Antibody Fv designs against the ATP-dependent zinc metalloprotease FtsH

Target, FtsH from Enterobacteriaceae (possibly a single domain): MASESNGRKVDYSTFLQEVNNDQVREARINGREINVTKKDSNRYTTYIPVQDPKLLDNLLTKNVKVVGEPPEEPLEHHHHHH

Starting Fv, with heavy chain (HC) and light chain (LC) each numbered sequentially: VH: QVQLQQSRAELARPGASVKMSCKASGYTSTGNAIQWVKQRPGQALEWIGYIKAGDGKTKNNQKFKDKATLTADKSSSTAYMQLSSLTSDDSAVYYCARWEDYNAYWGQGTTLTVSS VL: DIVLTQSPAILSVTPGDSVSLSCRASQSVRKQLHWYQQRSHESPRLLITYATNLASGIPSRFSGNGSGTDFTLNINSVETEDFGMYFCQQNEDLPVTFGGGTKLEIK

Predicted starting complex, target first:
Amino acid sequence: MASESNGRKVDYSTFLQEVNNDQVREARINGREINVTKKDSNRYTTYIPVQDPKLLDNLLTKNVKVVGEPPEEPLEHHHHHH
Amino acid sequence: QVQLQQSRAELARPGASVKMSCKASGYTSTGNAIQWVKQRPGQALEWIGYIKAGDGKTKNNQKFKDKATLTADKSSSTAYMQLSSLTSDDSAVYYCARWEDYNAYWGQGTTLTVSS
Amino acid sequence: DIVLTQSPAILSVTPGDSVSLSCRASQSVRKQLHWYQQRSHESPRLLITYATNLASGIPSRFSGNGSGTDFTLNINSVETEDFGMYFCQQNEDLPVTFGGGTKLEIK
């Protein structure tokens, strides 16, 4: 299992560069995690390392589709360790 | 080195369906999308849509919504395109592709001939 | 859908000539415009990405310029291997669309 599911991790600074270069189509934000879809249709994940108050304005100015994802409630019922 | 190997040429009758394949080899990532493109002789290429290898999610050109169905088998690194209700307008070369920032990888193409 | 219009349709040249091929978009695609070469019976080959950036492994006699709606592919000193079809692609908006192509042929 050597794959990175959704799983390619990209530095936040690289993500910001790609936004500025109009290479990002969609950003799905779940807390500190951003799931990014590029205009070549490829995906990666990046993380916001510190609070970035300009992020949303920058994304919207660059016509990035921004989607908020609420925290998932675990679909856990009580599993034993089976 | 990424390679995309497509299934062999198809001959079909009007009204039938065909399913063609695109197998990726070399370094692949579950975040990569496999694109499908139609080329008729003397006409511009047409984008059909893409499928993401890792989760099977698709995005389709509305023009092909009822014509092409994209699926994938993650375990074999193979994407599939099924074309339904074939007509002579579906006769074309079909490419799969993987597009990146500074590289593009294209399959060799699958020729479909729909004979009346 | 964004329409890409290429001109000329056919360009007949002698090896050594320098040429410019045009691609015009029906609305702005910013810099999300890419150029491909396709020889007879071959798959497309990426030449230029993001309007101006040379793709990996492509000779420097190829260059691109433009942004917005007007784009140009330049081939400085055409070589015999350069004859074939050239088309542009935009991916600013879905659906992805392609130009109708310019055929570069030997005079």

All structures and binding effects here are computer predictions, not measurements.

The first mutant is HC Gly31Leu, in CDR-H1, where the glycine forms a backbone-to-backbone hydrogen bond with target Arg43. Incorporating this edit is predicted to reduce affinity sharply, so the starting design remains the template. No reliable pose emerges. Leucine may be too bulky where the two backbones approach so closely.

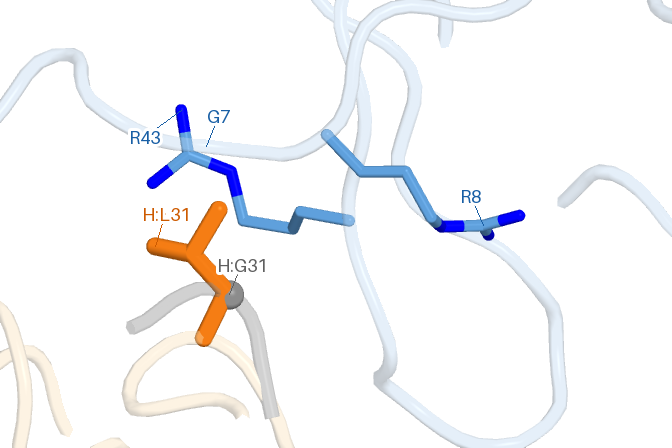
HC Gly31Leu with target Gly7, Arg8 and Arg43, showing the old side chain in gray, the new one in orange and target residues in blue. The close-ups each come from a single predicted structure, whose polar contacts are dashed; the text counts only contacts that most of the models share.

The next mutant pairs HC Ala33Gly with LC Tyr50Met. The CDR-H1 alanine rests against target Ser41 and hydrogen-bonds through its backbone to Asn42, while the CDR-L2 tyrosine lies against target Gln23. The pair greatly weakens predicted binding and is dropped. The pose is again uncertain. Lost packing or a looser CDR-H1 could be responsible, but neither edit can be singled out.

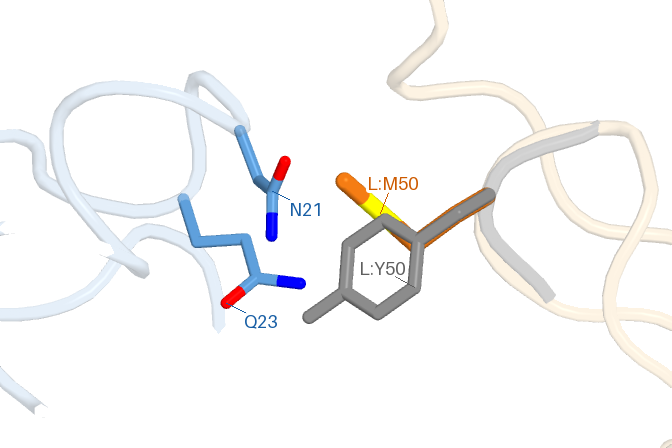
LC Tyr50Met with target Asn21 and Gln23, the mutant overlaid on the earlier pose.

LC Leu94Glu replaces a CDR-L3 leucine that leans on target Arg25. Here modelled binding improves, and the mutant becomes the template. Glutamate keeps the packing and adds a salt bridge to Arg25, probably helping because it complements both the arginine's aliphatic stem and its charged tip.

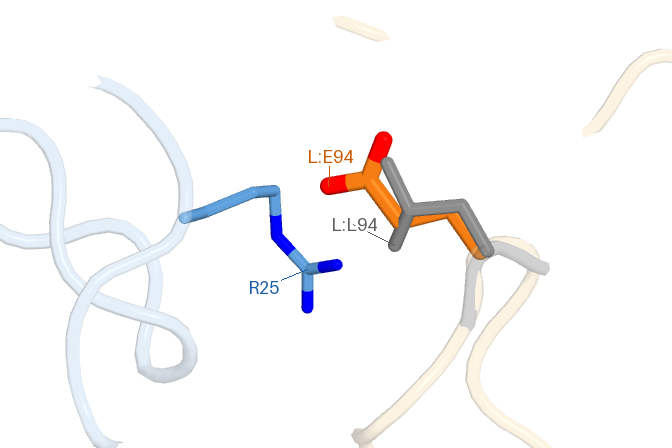
LC Leu94Glu with target Arg25.

HC Lys52Asp changes a CDR-H2 lysine that touches target Arg43, positive charge beside positive charge. This binder is predicted to outbind the template and takes its place. Aspartate packs against Arg43 and forms a salt bridge with it. The pose also shifts: HC Thr30 trades target Glu4 for Arg8, and HC Gly31 loses its bond to Arg43. Relief of charge repulsion is the likeliest benefit.

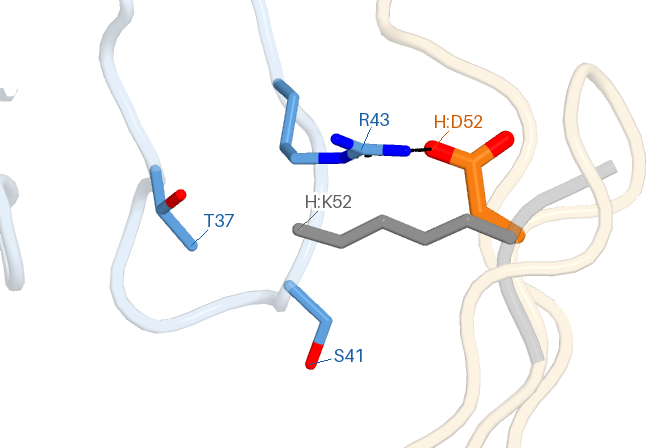
HC Lys52Asp with target Thr37, Ser41 and Arg43.

HC Ala33Asn and HC Asp52Glu come together. The alanine contacts target Ser41 and Asn42, and the aspartate pairs with Arg43. The modelled interaction loses strength against the template, which stays. Asn33 hydrogen-bonds to Ser41 but gives up Asn42, Glu52 keeps the salt bridge without the packing, and HC Gln35 loses its bond to the target Asp40 backbone. Either larger side chain may disturb the fit.

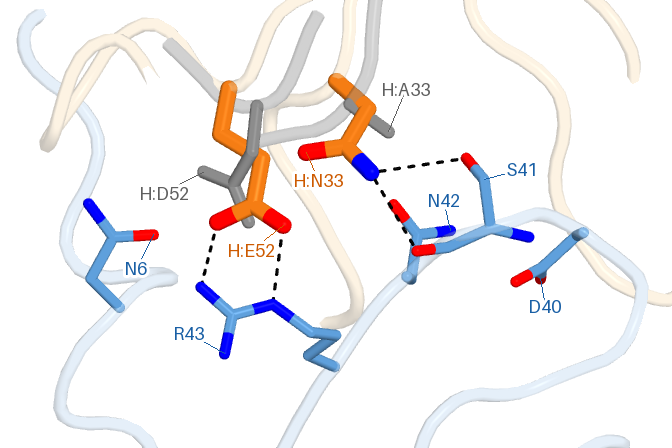
HC Ala33Asn and Asp52Glu with target Asn6, Asp40, Ser41, Asn42 and Arg43.

HC Tyr50Glu swaps out the CDR-H2 ring that covers target Ser41. In the prediction it seems to hurt binding badly, and it is discarded. Glutamate hydrogen-bonds to Ser41, but HC Gln35 loses its bonds to target Asp40 and Ser41. The new polar contact is apparently a poor substitute for the ring.

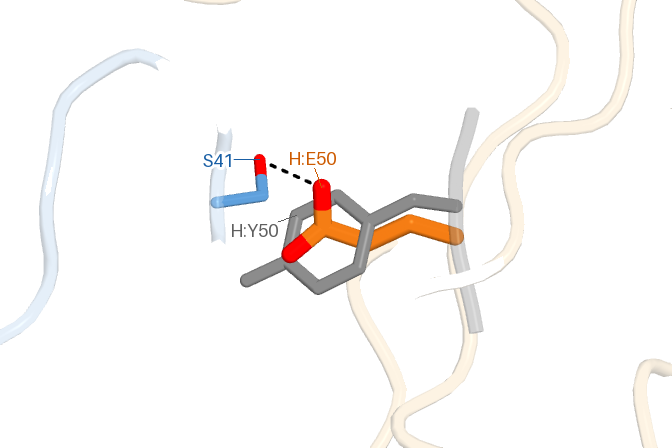
HC Tyr50Glu with target Ser41.

HC Gly31Ser edits a glycine that now only grazes target Arg8 and Asn42. Incorporating it is not expected to alter affinity, and the template stands. Serine just brushes Asn42, and HC Thr30 loses its bond to Arg8. In the shifted pose, this position seems to contribute little.

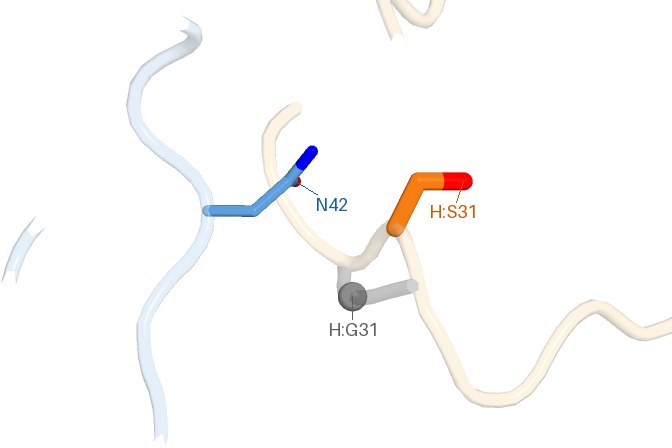
HC Gly31Ser with target Asn42.

HC Gly31Val, at the same lightly engaged glycine, is combined with HC Lys57Arg, where the CDR-H2 lysine rests on target Arg43. The pair leaves predicted binding essentially unchanged and is not kept. Valine finds no stable contact, while arginine preserves the packing but sits near a like charge. Valine's tolerance may reflect the shifted pose, since leucine was tried only on the starting design.

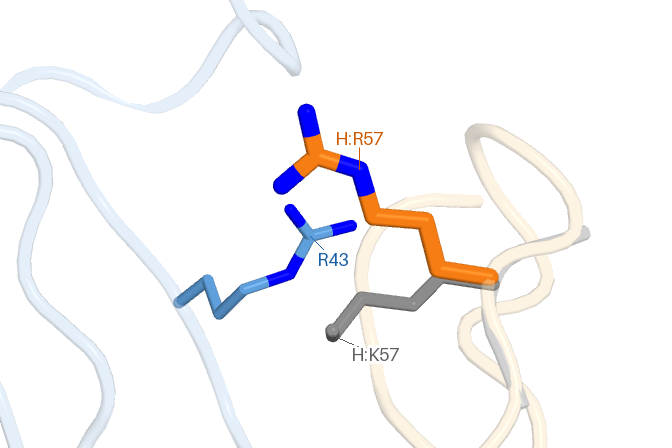
HC Lys57Arg with target Arg43.

LC Arg30Gly removes a CDR-L1 side chain that forms a salt bridge with target Asp22, bonds to the Lys62 backbone and sits near Lys39. Modelled binding holds, and the template is retained. Glycine makes no lasting contact. The arginine's attractions may have been offset by repulsion from Lys39.

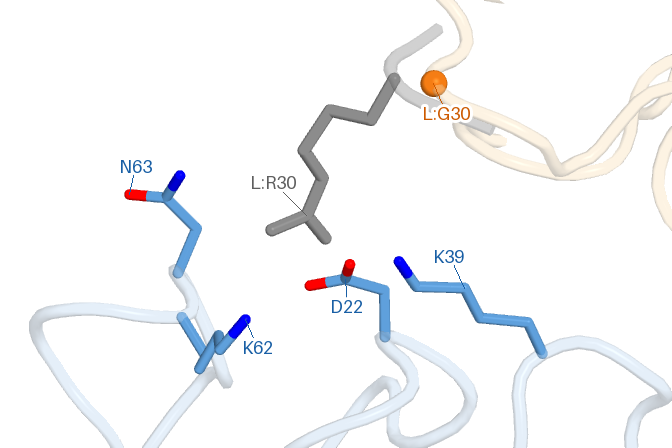
LC Arg30Gly with target Asp22, Lys39, Lys62 and Asn63.

HC Thr30Tyr accompanies HC Gly31Ala. The threonine's backbone bonds to target Arg8, and the glycine skims Arg8 and Asn42. This binder is predicted to match the template and is set aside. Tyrosine packs against Arg8 in place of the hydrogen bond, and alanine hardly reaches Asn42, suggesting an accommodating edge of the interface.

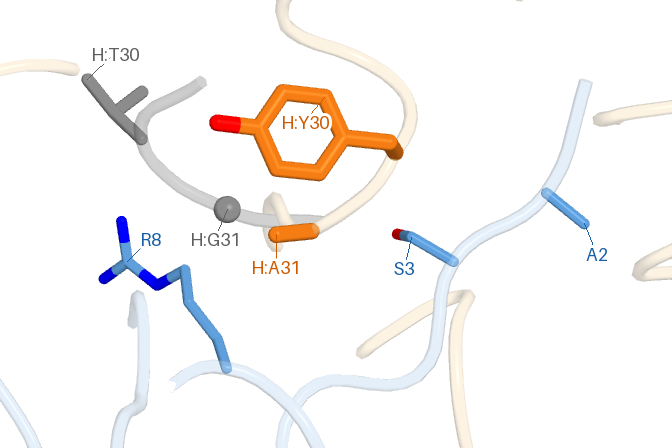
HC Thr30Tyr and Gly31Ala with target Ala2, Ser3 and Arg8, the old binder overlaid on the new pose.

HC Asp52Thr replaces the aspartate paired with target Arg43. The computed interaction keeps about the same strength, so aspartate stays. Threonine touches Arg43 without a salt bridge, and HC Gly31 regains its backbone bond to that residue. The earlier gain may thus owe more to removing lysine than to adding an acid.

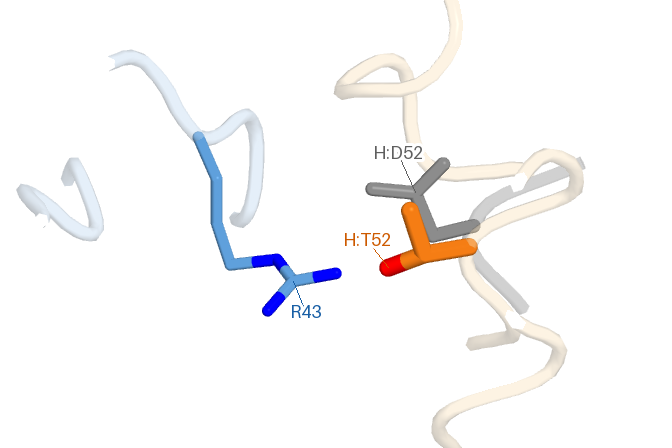
HC Asp52Thr with target Arg43.

HC Gly31Ala is next tried alone, at the glycine bordering target Arg8 and Asn42. It seems not to matter for predicted binding and is not adopted. Alanine grazes Asn42, and HC Thr30 switches from bonding with Arg8 to packing against it, apparently an even trade.

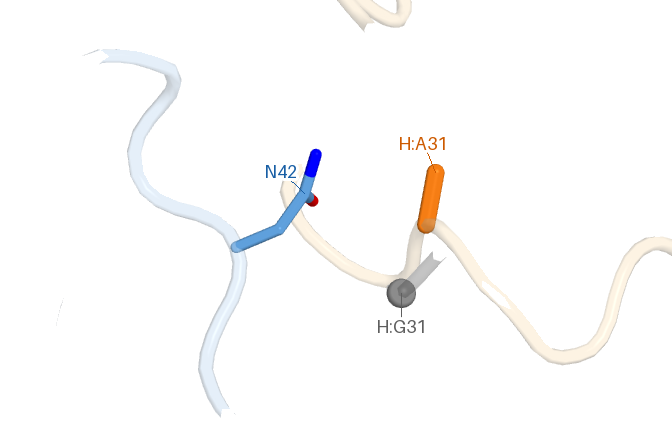
HC Gly31Ala with target Asn42.

HC Asp52Phe puts a ring in place of the acid that pairs with target Arg43. Incorporating it should not alter affinity, according to the prediction, and the template is unchanged. Phenylalanine lies against Arg43, to which the backbones of HC Thr30 and Gly31 now bond. These contacts may compensate for the salt bridge.

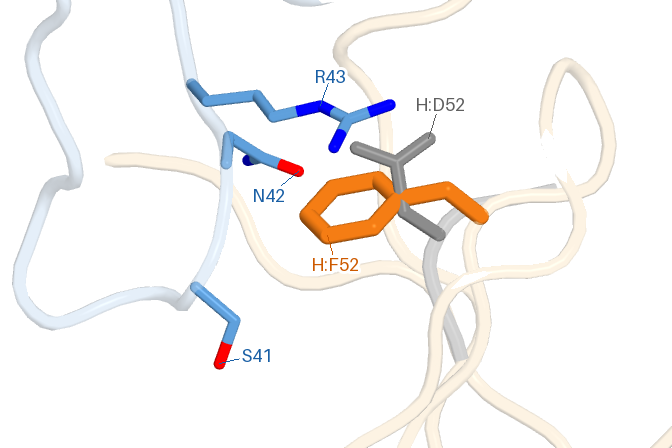
HC Asp52Phe with target Ser41, Asn42 and Arg43.

HC Tyr50Leu returns to the tyrosine over target Ser41. The edit greatly weakens modelled binding and is dropped. Leucine still packs against Ser41, while HC Lys57 and Lys59 end up near target Arg43 and Arg25 respectively, as they did with glutamate. The contacts do not fully explain so large a loss, but both substitutions suggest that tyrosine's broad ring supports the arrangement.

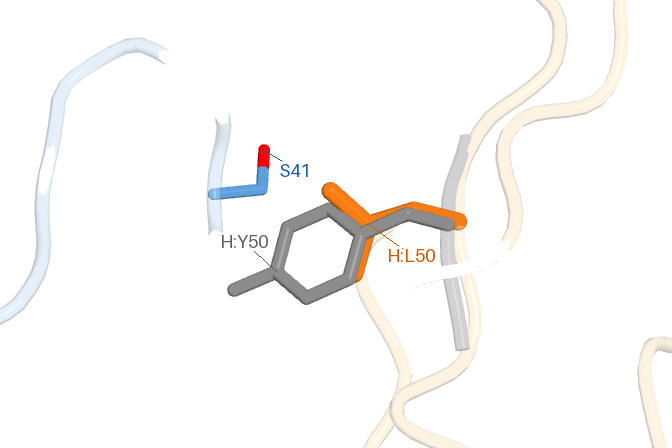
HC Tyr50Leu with target Ser41.

LC Tyr50His shrinks the ring lying against target Gln23. Predicted binding holds, and the template keeps its tyrosine. Histidine makes only glancing contact with Gln23, so close packing here appears dispensable.

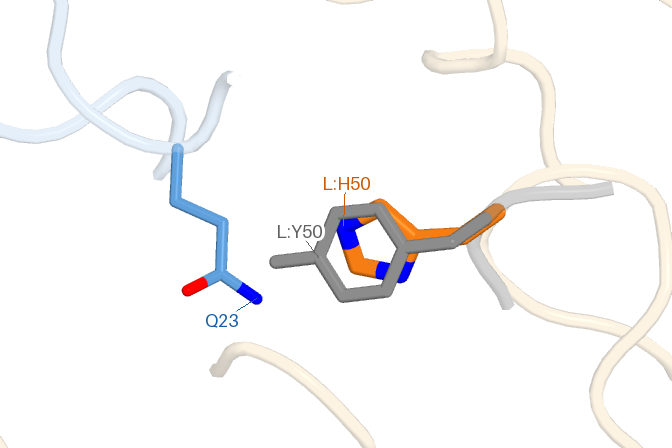
LC Tyr50His with target Gln23.

LC Glu94Tyr replaces the glutamate that packs and pairs with target Arg25. This binder is predicted to underperform the template and is not kept. Tyrosine retains the packing and hydrogen-bonds to target Arg25 and Ser41, but the salt bridge is gone. Together with the original leucine, this suggests that negative charge is what counts here.

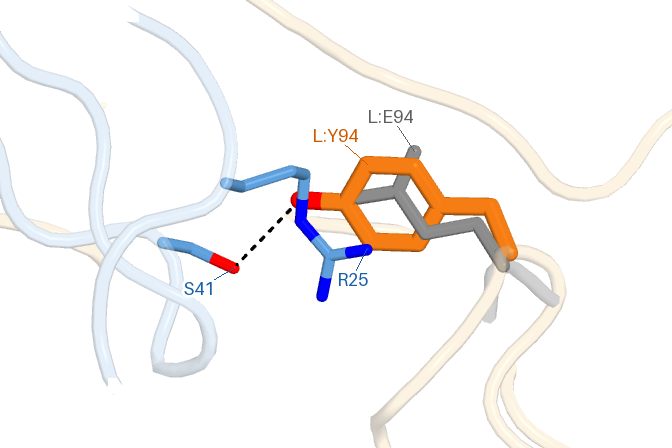
LC Glu94Tyr with target Arg25 and Ser41.

LC Gln32Asn and LC Glu92Asp shorten two side chains. The CDR-L1 glutamine bonds to the backbones of target Asn21 and Asp22 and touches Asp22 and Lys39. The CDR-L3 glutamate pairs with target Lys39, and its backbone bonds to Arg25. The modelled interaction gains strength, making this the new template. Asn32 keeps only the Asp22 backbone bond, while Asp92 retains both interactions and adds a backbone bond to Lys39. Shorter side chains may let the loops settle closer, though the edits' contributions cannot be separated.

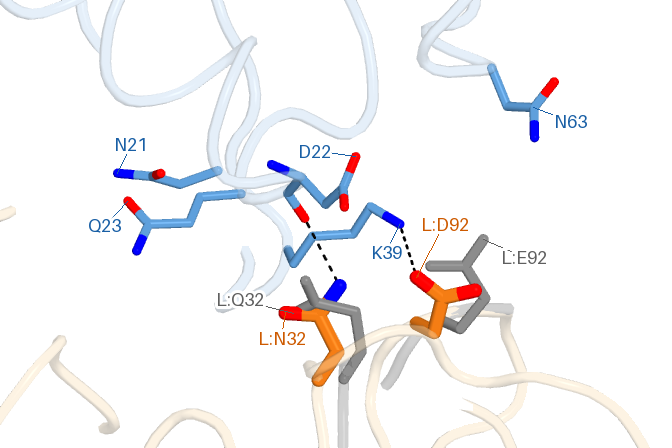
LC Gln32Asn and Glu92Asp with target Asn21, Asp22, Gln23, Lys39 and Asn63.

LC Arg30Asp is paired with LC Asn91His. The arginine engages target Asp22 and Lys62 and lies near Lys39. The CDR-L3 asparagine bonds to target Arg25 and the Lys39 backbone, and packs against Lys39. The pair seems to hurt predicted binding and is discarded. Asp30 faces the like charge of Asp22. His91 keeps the Arg25 bond and touches Lys39 and Asp40, but both it and LC Asp92 lose their hydrogen bonds to Lys39. Either the repulsion or the lost bonds could be responsible.

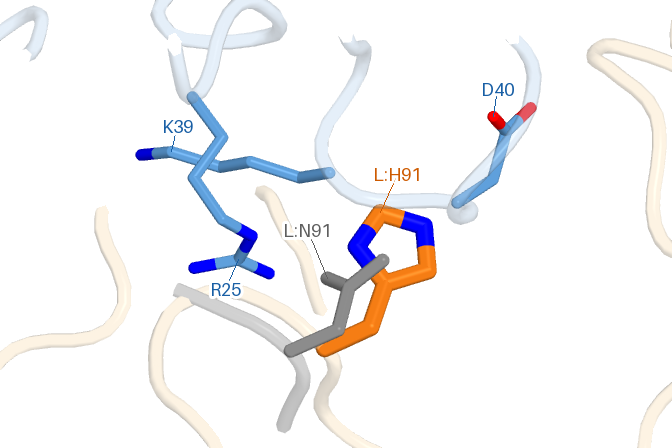
LC Asn91His with target Arg25, Lys39 and Asp40.

The best design carries HC Lys52Asp, LC Gln32Asn, LC Glu92Asp and LC Leu94Glu. It has a confidently modelled interface and is predicted to bind far better than the starting Fv.

Final sequence: VH: QVQLQQSRAELARPGASVKMSCKASGYTSTGNAIQWVKQRPGQALEWIGYIDAGDGKTKNNQKFKDKATLTADKSSSTAYMQLSSLTSDDSAVYYCARWEDYNAYWGQGTTLTVSS VL: DIVLTQSPAILSVTPGDSVSLSCRASQSVRKNLHWYQQRSHESPRLLITYATNLASGIPSRFSGNGSGTDFTLNINSVETEDFGMYFCQQNDDEPVTFGGGTKLEIK

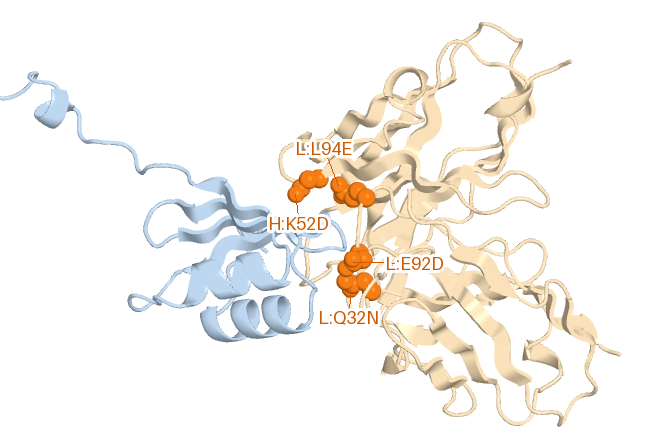
The final complex, with the target pale blue, the binder pale orange and side chains that differ from the start as orange spheres.

The predictions favor a binder that suits the target's basic residues Arg25, Lys39 and Arg43 while holding the stretch from Asp40 to Asn42. That means glutamate at LC 94 for Arg25, and aspartate at LC 92 for Lys39 together with asparagine at LC 32. Beside Arg43, HC 52 accepts aspartate, threonine or phenylalanine, with lysine disfavored. HC 50 needs its tyrosine over Ser41, as glutamate and leucine both cost heavily. HC Ala33 and LC Asn91 are safest retained, although each was changed only alongside another edit. HC Gln35, Asp55, Trp99 and Asp101 also contact the target but are untested.

HC 30, HC 31, HC 57, LC 30 and LC 50 allow some variation, though leucine at HC 31 and an acid at LC 30 warrant caution. Above all, the predictions discourage giving up the HC 50 ring or the LC 94 charge in exchange for extra hydrogen bonds.